A minibinder for the DUF4274 domain-containing protein from Bacillaceae, mutant by mutant

The target was a DUF4274 domain-containing protein from Bacillaceae.

Target sequence: MDKQNINVLEQLLYYTDKINILSHLSKMDNPLMLHFFAANYNWNNGFDIPMAILENKTCDFGTGLLMFHYADGFRMLENPNGGTDHSLEHWGYFLNKVYHKLVNKEFKSQKISFDPGLTKVQRYKLQKINPDLPELLISQSPGVVVDIPAI
Starting design, the first working design: GIVKVNLRVIVEYPDGGIRIFTKVVELPEDEDLTDDDIEEALDELGFEVIEAPEEYDDGSIRARARDKDAPDDEADVRIIVIPPVKFRQRRR

Folding the sequences together gives this model.
Amino acid sequence: MDKQNINVLEQLLYYTDKINILSHLSKMDNPLMLHFFAANYNWNNGFDIPMAILENKTCDFGTGLLMFHYADGFRMLENPNGGTDHSLEHWGYFLNKVYHKLVNKEFKSQKISFDPGLTKVQRYKLQKINPDLPELLISQSPGVVVDIPAI
Amino acid sequence: GIVKVNLRVIVEYPDGGIRIFTKVVELPEDEDLTDDDIEEALDELGFEVIEAPEEYDDGSIRARARDKDAPDDEADVRIIVIPPVKFRQRRR
Repeated sequence: MDKQNINVLEQLLYYTDKINILSHLSKMDNPLMLHFFAANYNWNNGFDIPMAILENKTCDFGTGLLMFHYADGFRMLENPNGGTDHSLEHWGYFLNKVYHKLVNKEFKSQKISFDPGLTKVQRYKLQKINPDLPELLISQSPGVVVDIPAI
Repeated sequence: GIVKVNLRVIVEYPDGGIRIFTKVVELPEDEDLTDDDIEEALDELGFEVIEAPEEYDDGSIRARARDKDAPDDEADVRIIVIPPVKFRQRRR
């Protein structure tokens, strides 16, 4: 990882206001930078920024999968009857959007591998509760495995 | 040297409300992540640990904590460490 790119991500994550973050993300054309930003994002800061990452044309399938799990999409999969009840909440709206894009493969690339990291027991229990679960949501995504930096 | 570790902290309140944080912890290069590191991180996020952090079979670290801004709200905390590092629970 280029040290200059890490410094850019650090500035965006911790020293830049929301409007300027959104502006920078809308223009970003580096899928790996988007992936690393998403991986280090503090989700207590809301869903406008993750939505902007998701809507960026270069957002990779692996980044979508990362955001689904980092926003606690596992909880959505554990409660399939409650998923639609989130349509009025920012959390539920974001999760439904990323779920839809992942299931319908609405990303232009699958070049960055992300592993949700579920154990065999977690996968088994989840599949028992939710037998219609799309397998791609709990499997390692295609692409190159990358080391995600802690920023 | 110092290494940086991201904690993905998921806080579930009794009413089903959820808050999700990312918190960076700096560790000396040769040291494990400890329950004291977790308690300090949660304290900085505004949570007082009620039950000592424990590592579960899925690799997550779990604790019970009180929200300092809402002290009647005891919450379940699940922490995912990125990248994975060894967790060493100190004896109390």

Every structure and binding effect described here was computed, not measured, so even the plausible ones are predictions only.

1. The first mutant carried D58S, which put a serine in place of an aspartate in a loop of the binder. It performed on a par with the starting design in silico, so the starting design stayed the working design. D58 had rested against the target's Q122, a helix residue. The shorter S58 made only slight contact, now with the target's T119, and the binder's T22 lost its packing against the target's N40. Serine is smaller than aspartate and has no charge, yet neither difference seemed to matter much here, which suggests that D58 had contributed little.

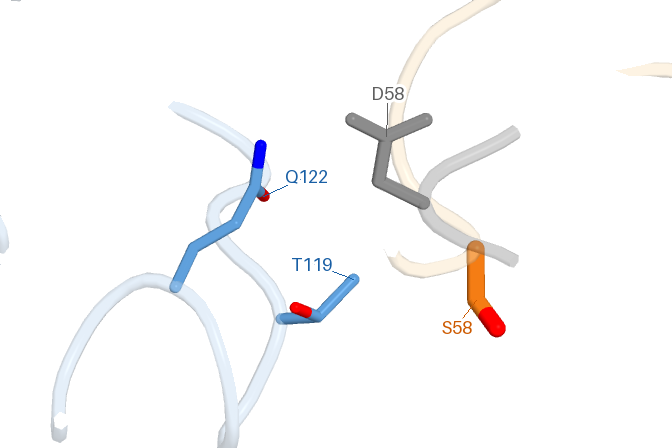
D58S beside target residues T119 and Q122, with the old side chain in gray, the new one in orange and the target's residues in blue. Here and below, any dashes link polar atoms that lie close in one sampled model; a bond that most other predictions lack is treated as absent in the text.

2. Next came a double mutant, R8F/R78N, with one mutation in strand 1 of the binder and one in strand 6. It underperformed the working design in silico, and the starting design was kept. R8 had lain against the target's Y70, its side chain hydrogen-bonded to the backbone of H69, while R78 had formed a salt bridge with the target's D72. The model of the mutant was too uncertain for its new contacts to be read. Both mutations removed a positive charge, and phenylalanine cannot hydrogen-bond through its side chain, which may be part of the reason. The pair left open which mutation did the harm.

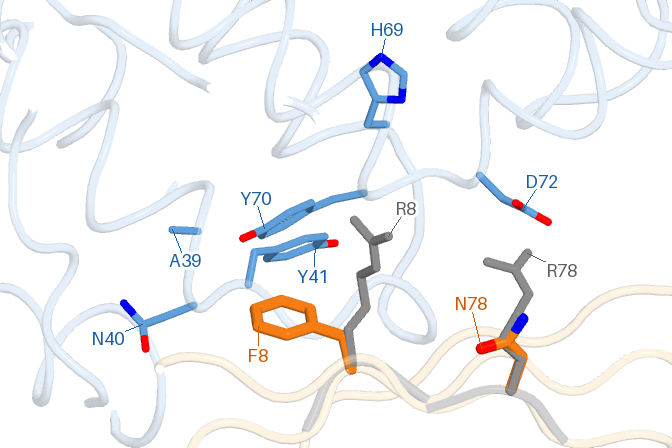
R8F/R78N laid onto the earlier design's pose, with target residues A39, N40, Y41, H69, Y70 and D72.

3. The third mutant, E12R/I20L, combined a charge reversal in strand 1 with a change of one greasy side chain for another in strand 2. It too underperformed in silico, so the working design did not change. E12 had paired with the target's R75 in a salt bridge. I20 had sat on the target's W43 and A71, and its backbone had hydrogen-bonded with that of N44. No trustworthy contacts could be read for either new residue. An arginine at position 12 would probably have been repelled by the target's R75, but the result belonged to the pair, and leucine's share in it was unknown.

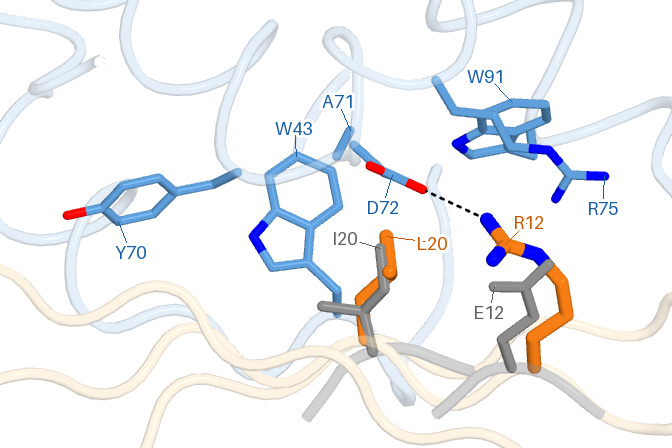
E12R/I20L with target residues W43, Y70, A71, D72, R75 and W91.

4. Position 20 then came up on its own, as I20V. This mutant underperformed the working design in silico, and isoleucine stayed. The mutation was a small one, since valine is also hydrophobic and is only one carbon shorter. In the working design, I20 covered the target's W43 and A71, two helix residues. The mutant's own pose was not reliable enough to show what V20 touched. A plausible reading is that the smaller side chain filled the space over W43 and A71 less well.

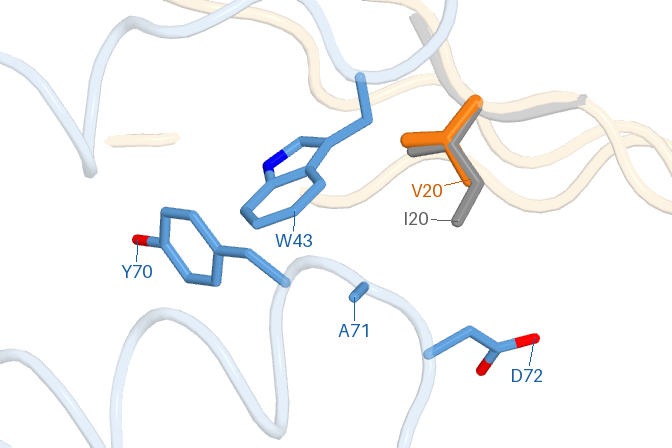
I20V laid onto the earlier design's pose, with target residues W43, Y70, A71 and D72.

5. The fifth mutant carried V24P, at the far end of strand 2 in the binder. It far outperformed the working design in silico and took its place, so P24 was present in every later mutant. The contacts did not explain the gain. Both V24 and P24 only grazed the target's Y14 and I151. Elsewhere the model even lost some packing, between the binder's I10 and the target's D72 and between the binder's E12 and the target's R75. The size of the predicted improvement was clear, but its cause was not.

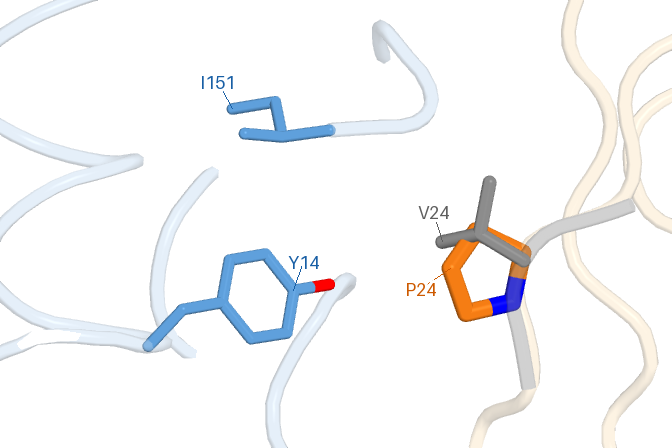
V24P beside target residues Y14 and I151.

6. F21Y/I82W followed, a double mutant with changes in strands 2 and 6. It far underperformed the new working design in silico and was dropped. Y21 still packed against the target's N44 and added N42, so that contact was not obviously lost. W82 was a different matter: I82 had rested on the target's Y70, whereas the tryptophan made only weak contact with Y70 and I148. The binder's R19 also lost its hydrogen bond to the target's N44, although I10 regained D72. Tryptophan may simply have been too large for position 82, but this mutant could not separate the two mutations.

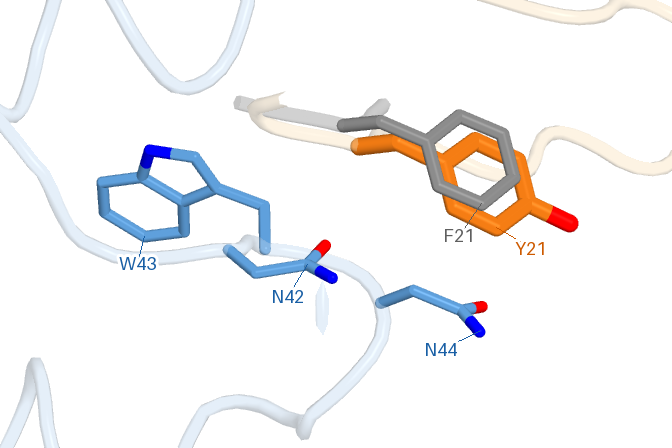
F21Y, from the F21Y/I82W mutant, with target residues N42, W43 and N44.

7. In the seventh mutant, R8A cut the strand 1 arginine back to a methyl group. The mutant far underperformed in silico, and R8 was retained. This time position 8 was tested alone. In the working design, the R8 side chain hydrogen-bonded to the backbone of the target's H69 and lay along Y70. Alanine is too short and too plain to do either, which probably accounts for the loss, although the mutant's own pose was too uncertain to confirm it.

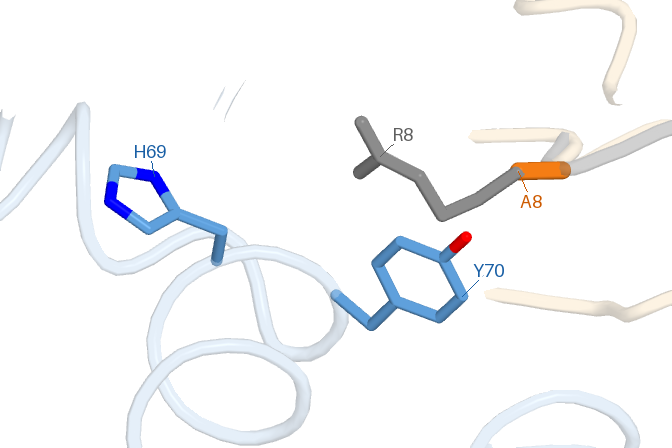
R8A laid onto the earlier design's pose, with target residues H69 and Y70.

8. K4I/F21T changed two strand residues at once, a lysine in strand 1 and a phenylalanine in strand 2. The mutant far underperformed the working design in silico, which therefore stood. K4 had packed against the target's A150, in a loop, and F21 against the target's N44, in a helix. Neither replacement gave contacts that could be relied on. Threonine is much smaller than phenylalanine and has no ring, so lost surface at position 21 was one likely factor. The effect of K4I could not be judged from this pair.

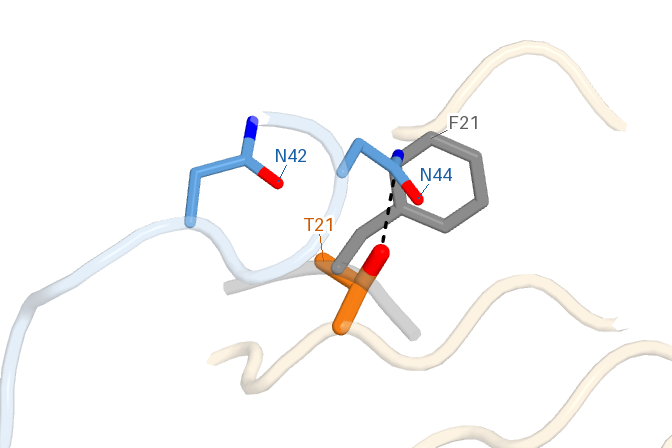
F21T, from the K4I/F21T mutant, with target residues N42 and N44.

9. With I82F, position 82 in strand 6 was changed alone. The mutant far underperformed in silico, and isoleucine kept its place. The phenylalanine moved off the target's Y70 and settled against I148 instead. In the same model, the binder's R8 lost its hydrogen bond to the backbone of the target's H69, while I10 gained contact with D72. The larger ring probably did not fit where isoleucine had sat, and the disturbance seemed to reach R8.

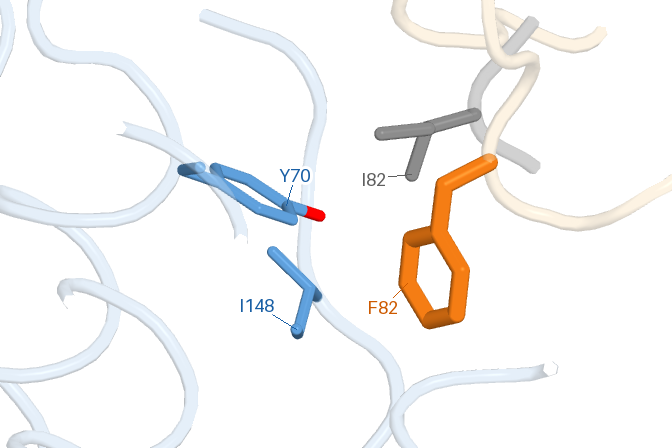
I82F beside target residues Y70 and I148.

10. The tenth mutant carried T22I, in the middle of the run of strand 2 residues that faced the target. It far underperformed the working design in silico, and T22 was kept. The threonine had packed against the target's N40, its side chain hydrogen-bonded to the backbone of Y41. Isoleucine touched more of the target, reaching N40, Y41 and Y70, but it has no hydroxyl group and could not keep that hydrogen bond. The loss of a polar contact probably outweighed the extra greasy surface.

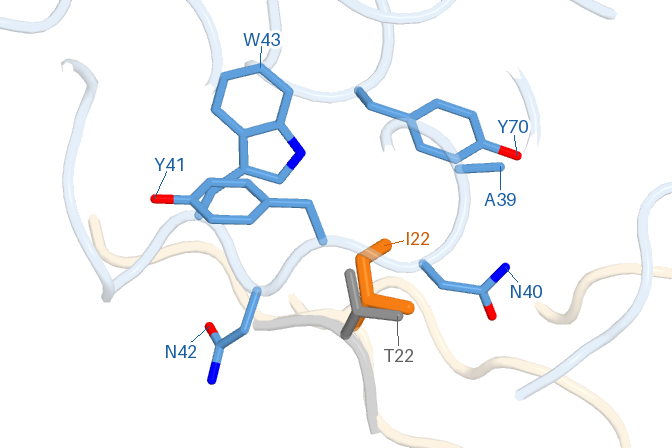
T22I with target residues A39, N40, Y41, N42, W43 and Y70.

11. I20N returned to position 20 with a polar side chain. It far underperformed in silico, so the working design carried on with I20. Isoleucine had covered the target's W43 and A71, while its backbone hydrogen-bonded with the backbones of W43 and N44. The mutant's contacts could not be read with any confidence. Asparagine is polar where isoleucine is greasy, and that was probably a poor match for the hydrophobic surface of W43 and A71.

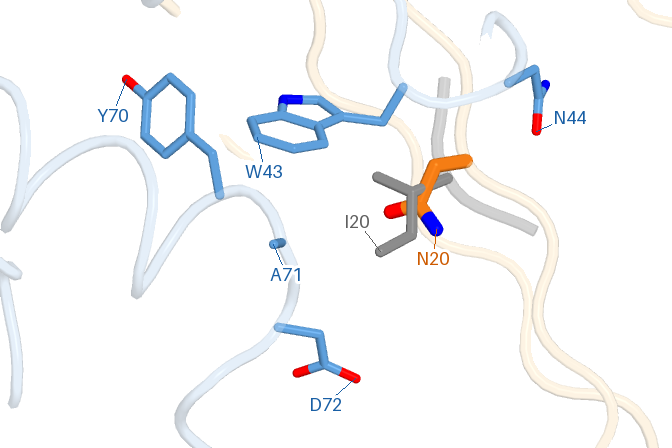
I20N with target residues W43, N44, Y70, A71 and D72.

12. F21A then isolated position 21. The mutant far underperformed the working design in silico, and phenylalanine remained. F21 had packed its ring against the target's N44. Alanine keeps almost none of that bulk, and no dependable contact was modelled in its place. The simplest inference is that the strand needed a large side chain here to cover this part of the target's helix.

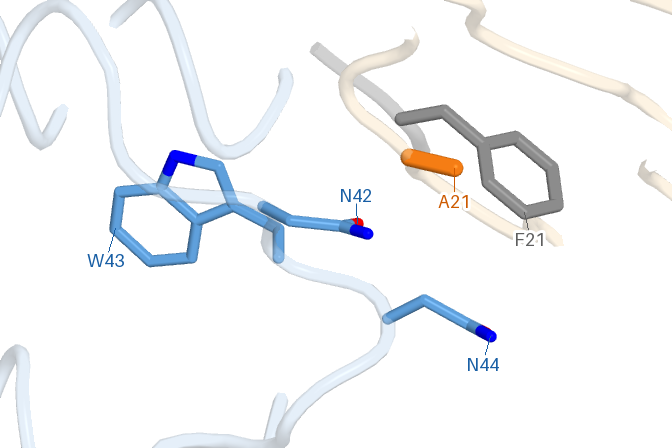
F21A with target residues N42, W43 and N44.

13. Position 24 came up again as P24F, which put a large aromatic where the proline now sat. The mutant far underperformed the working design in silico, and P24 stayed. Proline had made only light contact with the target's Y14 and I151, and the pose of F24 was too uncertain to interpret. Phenylalanine is much bulkier than either proline or the original valine, so crowding was a reasonable guess, though no more than that.

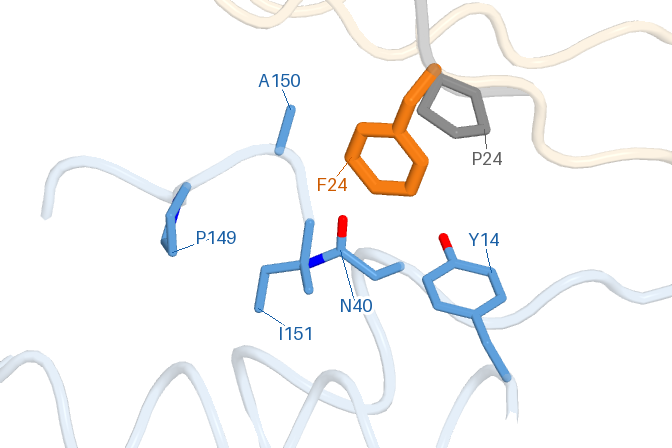
P24F laid onto the earlier design's pose, with target residues Y14, N40, P149, A150 and I151.

14. R78E reversed a charge in strand 6 of the binder. The mutant outperformed the working design in silico and replaced it, so E78 was carried forward with P24. On paper the mutation gave something up, because R78 had formed a salt bridge with the target's D72 and E78 made no lasting contact of its own. But R78 had also sat close to the target's R75, which has the same charge. Relief from that repulsion may explain the gain. The binder's I10 also packed against D72 in the new model.

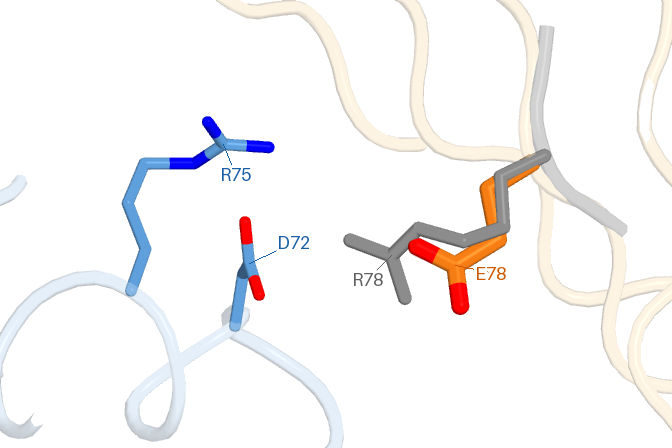
R78E beside target residues D72 and R75.

15. R8W placed the largest aromatic side chain at position 8. It far underperformed the working design in silico, and the arginine was kept once more. In this working design, R8 was modelled lying against the target's Y70, without the hydrogen bond to H69 seen earlier. An aromatic residue might have been expected to suit a tyrosine, but the mutant gave no reliable pose to show it. Tryptophan has neither arginine's charge nor its flexible reach, and that may have been the cost.

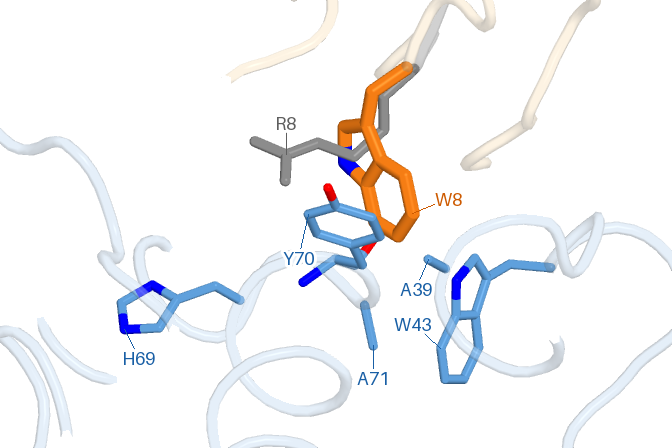
R8W laid onto the earlier design's pose, with target residues A39, W43, H69, Y70 and A71.

16. V5L/R8Y paired two neighboring strand 1 mutations with a few residues between them. The mutant far underperformed in silico, and both original residues stayed. V5 had only brushed the target's A150, while R8 had packed against Y70. Neither new side chain could be placed with confidence. Tyrosine, like the other replacements at position 8, has no positive charge, which may have counted against it. What V5L did by itself remained unknown.

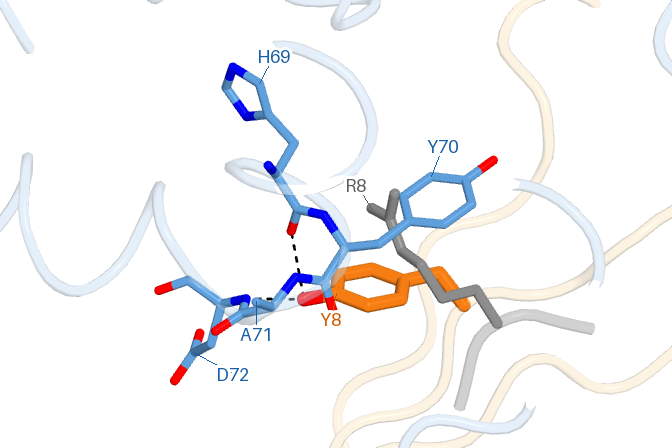
R8Y, from the V5L/R8Y mutant, with target residues H69, Y70, A71 and D72.

17. N6Q lengthened a strand 1 side chain by one carbon and kept its amide group. Even so, the mutant far underperformed the working design in silico, and N6 was retained. The listed contacts were the same before and after: a hydrogen bond to the target's N40 and packing against A150. They therefore did not explain the drop. The extra length may have been hard to accommodate, but nothing in the model showed it directly.

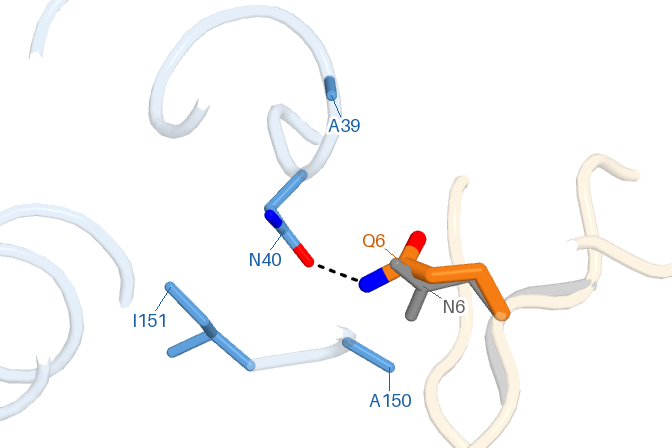
N6Q with target residues A39, N40, A150 and I151.

18. I18F/D58S joined a new aromatic at the start of strand 2 to the loop serine from the first mutant. It outperformed the working design in silico and became the new one. I18 had packed against the target's R75 alone, whereas F18 reached R75, L88 and W91. S58 kept only a light touch on Q122. The larger aromatic surface at position 18 was the likelier source of the gain, since D58S alone had changed little in the starting design. I18F was never tested alone, however, so the credit stayed with the pair.

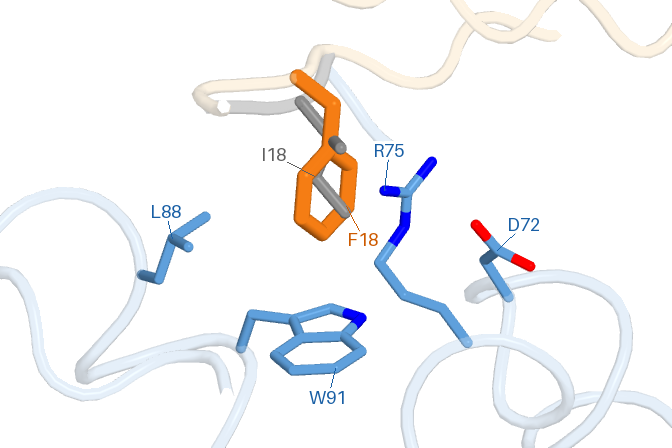
I18F, from the I18F/D58S mutant, with target residues D72, R75, L88 and W91.

That last mutant was the overall best. It carried I18F/V24P/D58S/R78E and far outperformed the starting design in silico.

Final design: GIVKVNLRVIVEYPDGGFRIFTKPVELPEDEDLTDDDIEEALDELGFEVIEAPEEYDSGSIRARARDKDAPDDEADVEIIVIPPVKFRQRRR

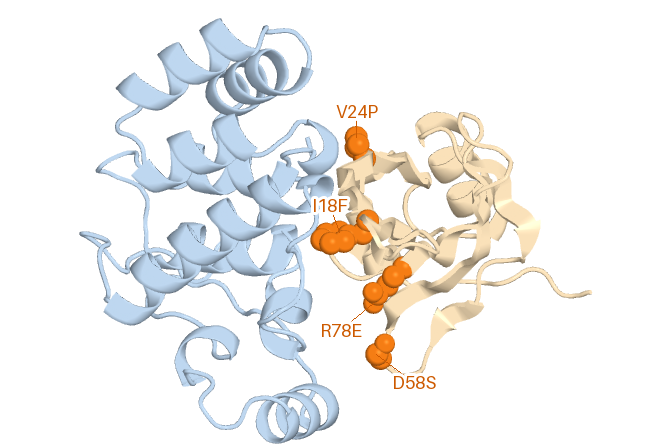
The whole final complex, with the target in pale blue, the binder in pale orange and the side chains that differ from the start as orange spheres.

So what did this target want from a binder? The predictions favored an interface carried mainly by strands 1 and 2, with help from strand 6. Position 8 called for arginine, set against the target's Y70 and H69: alanine and tryptophan failed there alone, and phenylalanine and tyrosine failed in pairs. Position 6 favored asparagine, and even glutamine was a poor substitute. Position 12 probably suited an acidic residue facing the target's R75, though its reversal was tested only alongside I20L.

In strand 2, position 20 favored isoleucine over W43 and A71, with valine weaker and asparagine much weaker. Position 21 needed the bulk of phenylalanine beside N44, and position 22 a threonine that could hydrogen-bond to the backbone of Y41. An aromatic at position 18 looked favorable near R75, L88 and W91, with the doubt that D58S came with it. Proline was the best residue seen at position 24, for reasons the contacts did not reveal.

In strand 6, position 82 favored isoleucine against Y70, and position 78 favored glutamate over an arginine close to the target's R75. The things to avoid were added positive charge near R75, large aromatics at positions 8, 24 and 82, and the trade of a hydrogen-bonding side chain for a greasy one at position 22. More contact was not always better: T22I touched more of the target and still fell far behind.